# Side-chain swaps in a nanobody designed against DNA damage-inducible protein I

The target is DNA damage-inducible protein I from *Plesiomonas shigelloides*, and the binder is a 115-residue nanobody (VHH).

Target sequence: MRVEVSIDRNLSLPAHFEQRLHSVLSEQLNRYFDEPSVLIKRGANGLSVSRATKEERERVEEILQEVWESADEWLEE

Starting nanobody: QLQLVESGGGLVQAGGSMRLSCAASRNINLFEVGWHRQAPGKQRELVAKINVLFSTVADSVKGRFTISRDNTKNTVYLQMNSLKVEDTAVYYCAASEPSGIGYYWGQGTQVTVSS

Here is the predicted structure of the unmutated complex.
């Protein structure tokens, strides 16, 4: 499984956002999937989940939603 | 305090297109913003949402509706194509902080699709 999160290049982000997001998202994905590959990049807003079933893609979206809803916790570390 | 103002609604014929705007009173770059709709006699339902990490649309509008954001204008858009009579509803913009503590609604804009 490969998960790529593209964040709008024009969006101003807090310090260390990409590094912290990568850490949290990798940790959460490892709870559900075997050795997922995670890439965070700047470009156009988008999510790409490769080598995954429809059900696995839906679960990745749920995980991303939970990670985003807890952003106040990992952005302030 | 955050204020949200929807605009762009109105009357359109089936098969047509329309673009809704949600203007925020301050910076919402890190907020999650969603479009919801409520048809007469029905419950309000999520149509599309966008946050820093991803965007998604409801299955009922997939391939027809697109959500986007202009961070320079504190504005979120809903592009609606191939409109159907079933899309007739009041469309509401909602925004929430990453923590989910603050949650804000606009007053809504009417979209009417005629056959």

Numbering is sequential along each chain and follows no antibody scheme. The site spans the target's helices (F17, L21 and a face running from E61 to D72), strands (V5 to D8, G46) and loops (N10 to P14, N45). Initially, the binder's CDR2 rests against hydrophobic side chains, its CDR1 meets target L11, P14 and Q65, and its CDR3 reaches target W68 and D72.

All structures and effects on binding are computed rather than measured, and reflect how a structure prediction model judges the interface. Each mutant is made from, and compared with, the best design so far, called the parent sequence.

## 1. S96R

The CDR3 swap S96R is predicted to strengthen binding. Serine has no stable partner, whereas the longer, positively charged arginine lies against target W68 and forms a salt bridge with target E69, which probably explains the gain. Binder L30 and E32 also pick up contacts with W68, although binder V52 loses some of its own. S96R is carried forward.

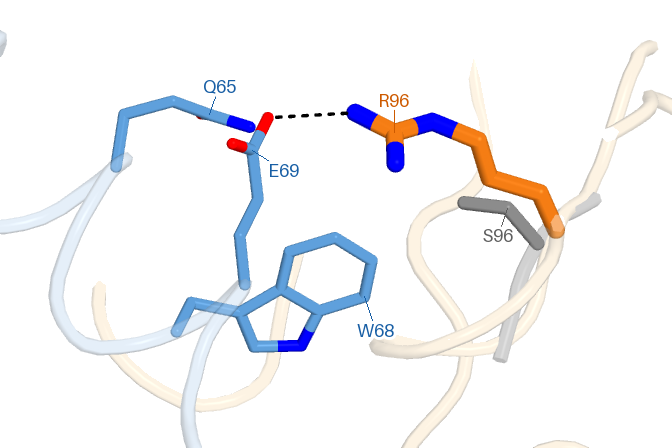
S96R is shown with the old side chain in gray, the new one in orange, and target Q65, W68 and E69 in blue. Dashes in these pictures mark polar contacts in a single prediction; the description keeps to bonds found in a majority of the models.

## 2. I50Q/V52F

With I50Q/V52F in CDR2, predicted binding is reduced. Glutamine retains the isoleucine's contact with target N45. Phenylalanine keeps target L11 and F17, adds W68, A71 and W74, and makes a backbone hydrogen bond to N45. However, binder L53 loses F17 and binder N71 loses L11. The ring may displace its neighbors, but its effect cannot be separated from that of I50Q.

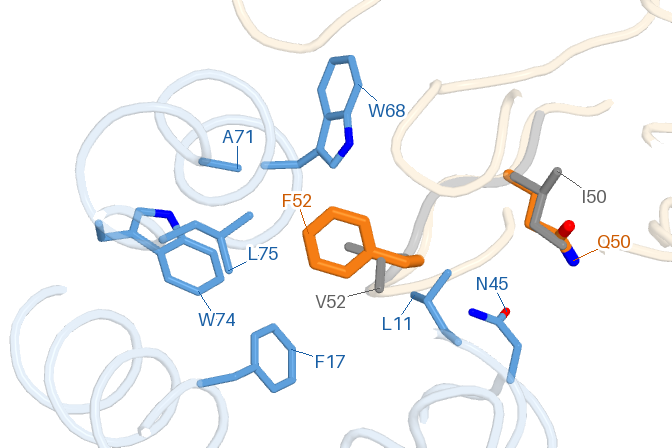
I50Q/V52F is shown with target L11, F17, N45, W68, A71 and W74.

## 3. F31Y/E32T

The CDR1 mutant F31Y/E32T is much less likely to bind, by the model. In the parent sequence, F31 only grazes target W68, while E32 lies against it and hydrogen bonds to target Q65. The mutant cannot be placed reliably on the target. Threonine may be too short to reach Q65, though the tyrosine could also contribute.

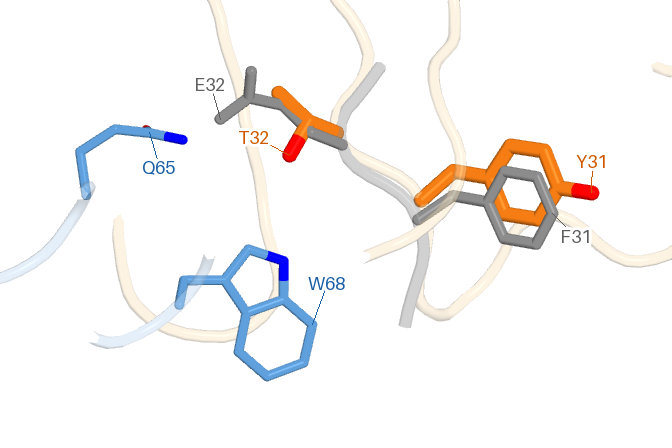
F31Y/E32T appears beside target Q65 and W68.

## 4. E32N/P98L

E32N/P98L is strongly disfavored by the calculation. Binder E32 and P98 both flank target W68 in the parent sequence, with the CDR3 proline also meeting target A71. No dependable complex emerges, so the cause is uncertain: a shorter reach toward target Q65 and the loss of proline's rigidity are both plausible.

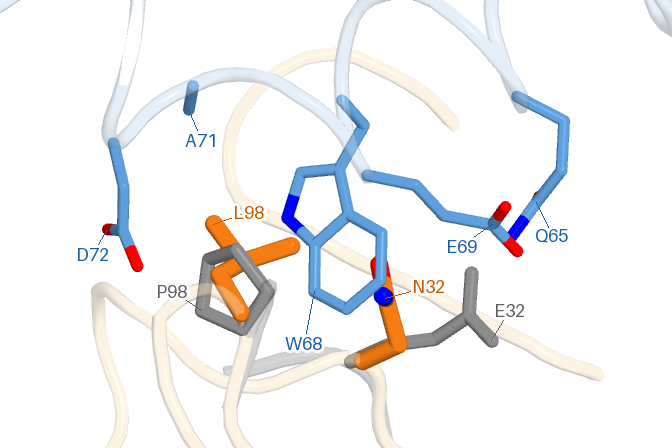
E32N/P98L is overlaid on the parent's pose, near target Q65, W68 and A71.

## 5. L53W/R96F

L53W/R96F is predicted to weaken binding greatly. Binder L53 normally sits among target F17, L21, L64, V67 and W68, where tryptophan may be too large. Phenylalanine at binder position 96 cannot form the salt bridge to target E69. The mutant's placement is unresolved, and either swap could be responsible.

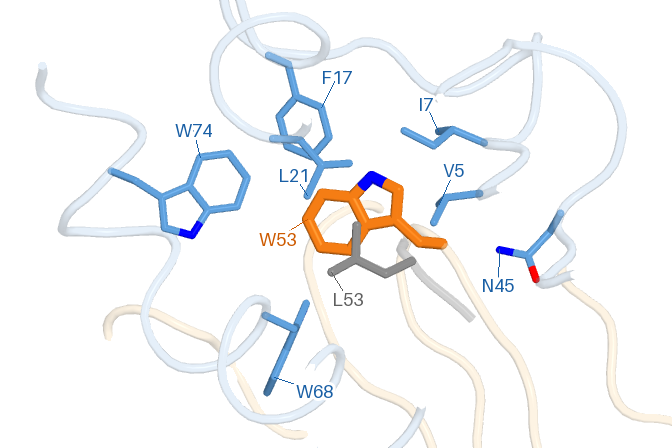
L53W is overlaid on the parent's pose, among target V5, I7, F17, L21 and W68.

## 6. N29Q

After N29Q in CDR1, predicted binding is essentially unchanged. Glutamine keeps the contact with target L11 and, being longer, hydrogen bonds to the backbone of target S12. Elsewhere, binder V52 gains a backbone hydrogen bond to target N45, while binder L53 loses target F17. These shifts bring no clear net benefit, and the swap is not retained.

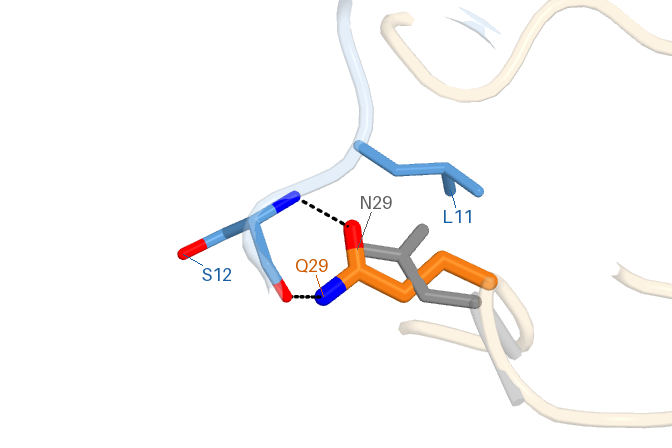
N29Q is shown next to target L11 and S12.

## 7. R96E/Y103A

The CDR3 mutant R96E/Y103A is less likely to bind, by the model. Glutamate gives up the arginine's contacts with target W68 and E69, and binder L30 and E32 lose their links to W68. Binder position 103 has no stable target partner before or after. Charge reversal near E69 is thus the likelier cause, although Y103A could affect the loop indirectly.

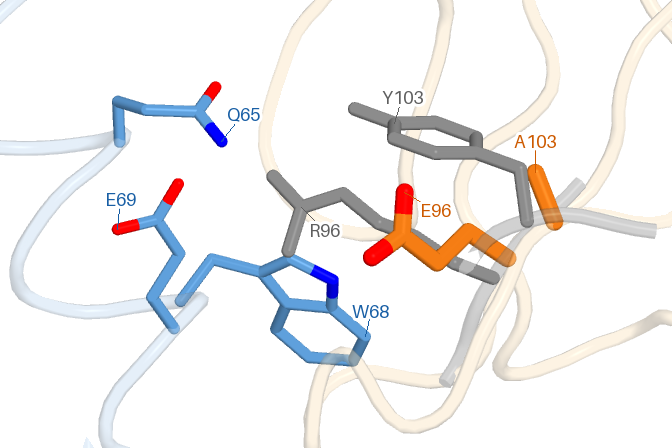
R96E/Y103A appears with target Q65, W68 and E69.

## 8. I50L

Predicted binding is sharply reduced by I50L in CDR2. Isoleucine rests against target N45, which leucine only brushes. Binder L30 and R96 lose contacts with target W68, and binder P98 leaves target A71, while binder V52 and S99 gain contacts. The local change hardly explains so large an effect; isoleucine's branching near the backbone may help set the binder's orientation.

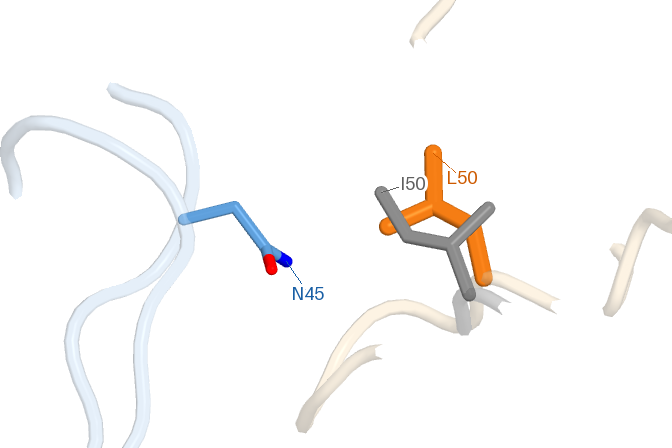
I50L is shown beside target N45.

## 9. E32R

The calculation strongly disfavors E32R in CDR1. The swap replaces the glutamate that engages target Q65 and W68 with a longer, oppositely charged side chain, and no reliable binding mode remains. This single swap shows that position 32 is sensitive in its own right, without distinguishing size from charge.

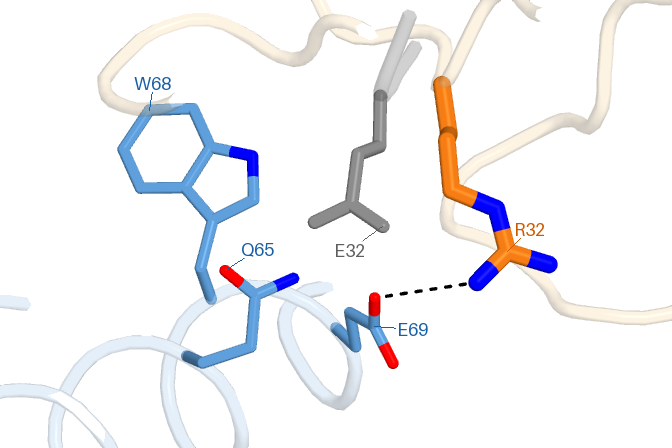
E32R is shown with target Q65, W68 and E69.

## 10. F54L/S99G

F54L/S99G is more likely to bind, by the model. In CDR2, leucine keeps target L47 and E61 but releases L64 and Q65, and binder N51 gains a hydrogen bond to Q65. In CDR3, the serine's hydrogen bond to target D72 gives way to one between the backbones of glycine and target E69. Smaller residues may let the loops settle more closely, though neither swap is tested alone. Both enter the parent sequence.

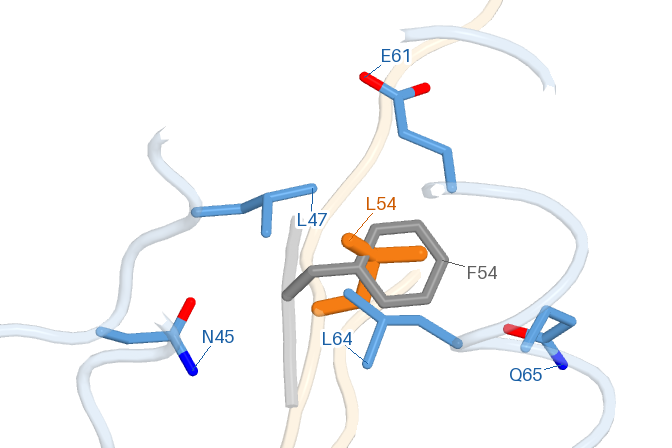
F54L appears among target L47, E61, L64 and Q65.

## 11. N29D/V52P

With N29D/V52P, predicted binding is improved. Aspartate stays against target L11 and hydrogen bonds to the backbone of target S12. Proline keeps target L11 and W68 but drops the valine's contacts with I7, F17 and N45. Since N29Q reaches S12 without benefit, the gain may instead reflect aspartate's charge or geometry, or a CDR2 stiffened by proline. Both swaps are carried forward.

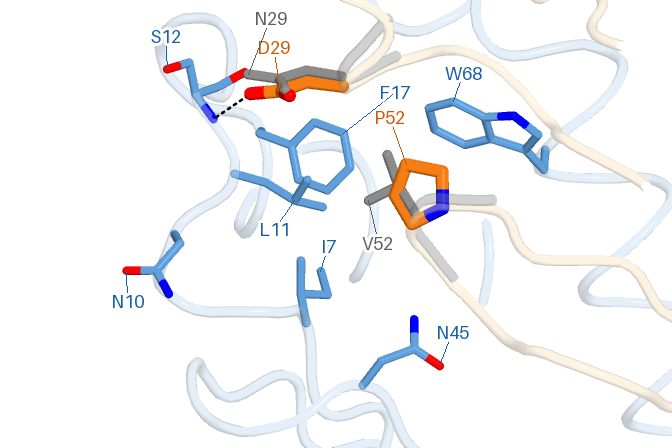
N29D/V52P is shown with target I7, L11, S12, F17, N45 and W68.

## 12. T56H

T56H leaves predicted binding about the same. This CDR2 threonine only skims target E61, and histidine finds no lasting partner, as expected at the edge of an interface. The parent sequence keeps threonine.

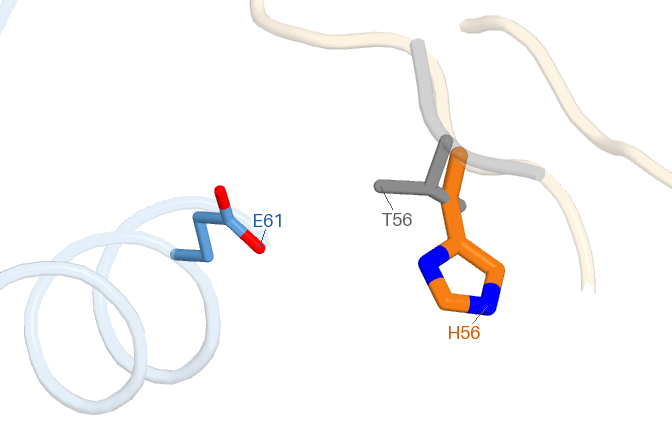
T56H appears near target E61.

## 13. L53V

The CDR2 swap L53V is neither clearly favored nor disfavored by the calculation. Valine meets target V5, L21, L64 and W68 just as leucine does, suggesting that this hydrophobic patch accepts a slightly smaller aliphatic group. Binder L54 gains contact with target Q65, while binder K49 loses Q65 and binder L30 loses W68. Leucine is retained.

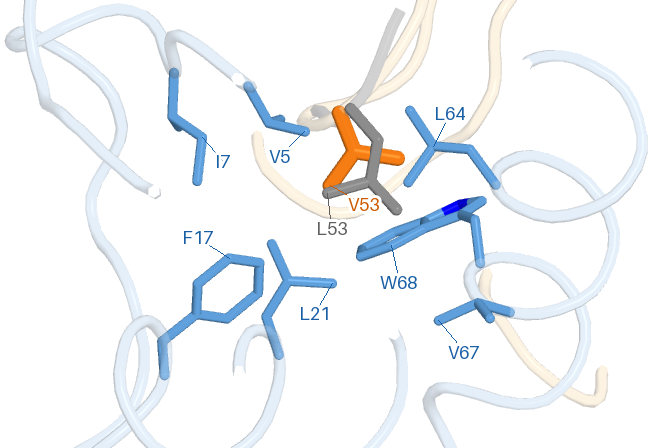
L53V is shown among target V5, L21, L64 and W68.

## 14. D29L

D29L in CDR1 is predicted to weaken binding. Leucine still touches target L11, but its side chain cannot hydrogen bond to target S12, and binder framework residue R69 loses L11. This target loop appears to suit a polar partner better than a purely hydrophobic one.

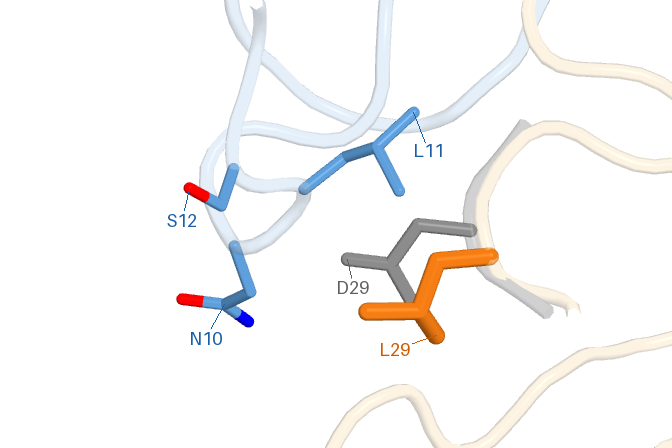
D29L is shown beside target N10, L11 and S12.

## 15. D29M/E32I

The CDR1 mutant D29M/E32I is far less likely to bind, by the model. Methionine keeps target L11 but loses the hydrogen bond to S12. Isoleucine contacts target W68 and E69 and removes a negative charge near E69, yet forfeits the hydrogen bond to Q65. Binder N51 also loses its backbone bond to target N45. Nonpolar contact seemingly fails to replace these polar interactions, though each swap's share is unknown.

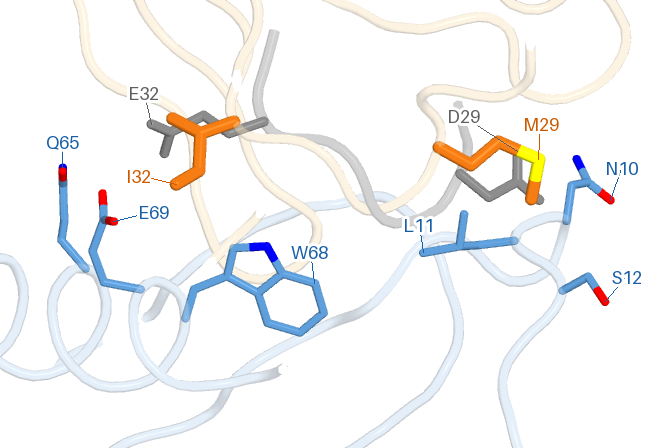
D29M/E32I appears with target L11, S12, Q65, W68 and E69.

## 16. D29K/G99E

Predicted binding is greatly reduced by D29K/G99E. Lysine makes only glancing contact with target L11 and S12. Where glycine lightly touches target E69 and D72, glutamate forms a backbone hydrogen bond with E69 and meets S70, but brings its charge close to target D72 and E73. Repulsion there and the loosened CDR1 contact may both contribute.

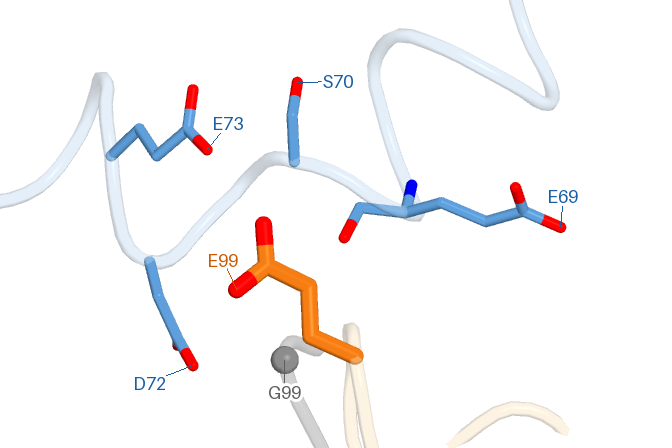
G99E is shown with target E69, S70, D72 and E73.

## Final design and preferences of the site

The best design is mutant 11, which carries N29D/V52P/F54L/S96R/S99G relative to the start. Its predicted binding is much improved over the starting nanobody, and its interface is modelled with confidence.

Final nanobody: QLQLVESGGGLVQAGGSMRLSCAASRNIDLFEVGWHRQAPGKQRELVAKINPLLSTVADSVKGRFTISRDNTKNTVYLQMNSLKVEDTAVYYCAAREPGGIGYYWGQGTQVTVSS

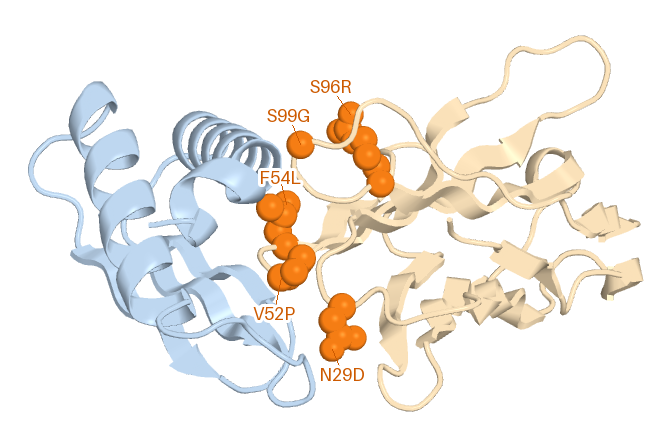
The final complex is shown with the target in pale blue, the binder in pale orange, and side chains that differ from the start as orange spheres.

The predictions favor a compact hydrophobic center in CDR2. Binder P52, L53 and L54 together cover target V5, L11, L21, L64 and W68, with valine also tolerated at 53. Binder L30, N51 and P98 further enclose W68, and isoleucine is preferred at 50.

Around this center, the predictions favor matched polar groups: binder R96 for target E69, binder E32 for target Q65 (alongside binder K49 and N51), and a hydrogen bond acceptor such as aspartate at 29 for the target's L11–S12 loop. Binder framework residue N71 adds a hydrogen bond to target D8, and glycine suits binder position 99, although it is tested only with F54L.

The changes to avoid in the binder, by the model, are leucine at 29 or 50 and replacement of E32, which is disfavored in every mutant tried despite its proximity to target E69. Evidence from paired swaps also argues, less firmly, against large aromatics at 52 or 53 and acidic residues at 96 or 99, which face the target's acidic helix.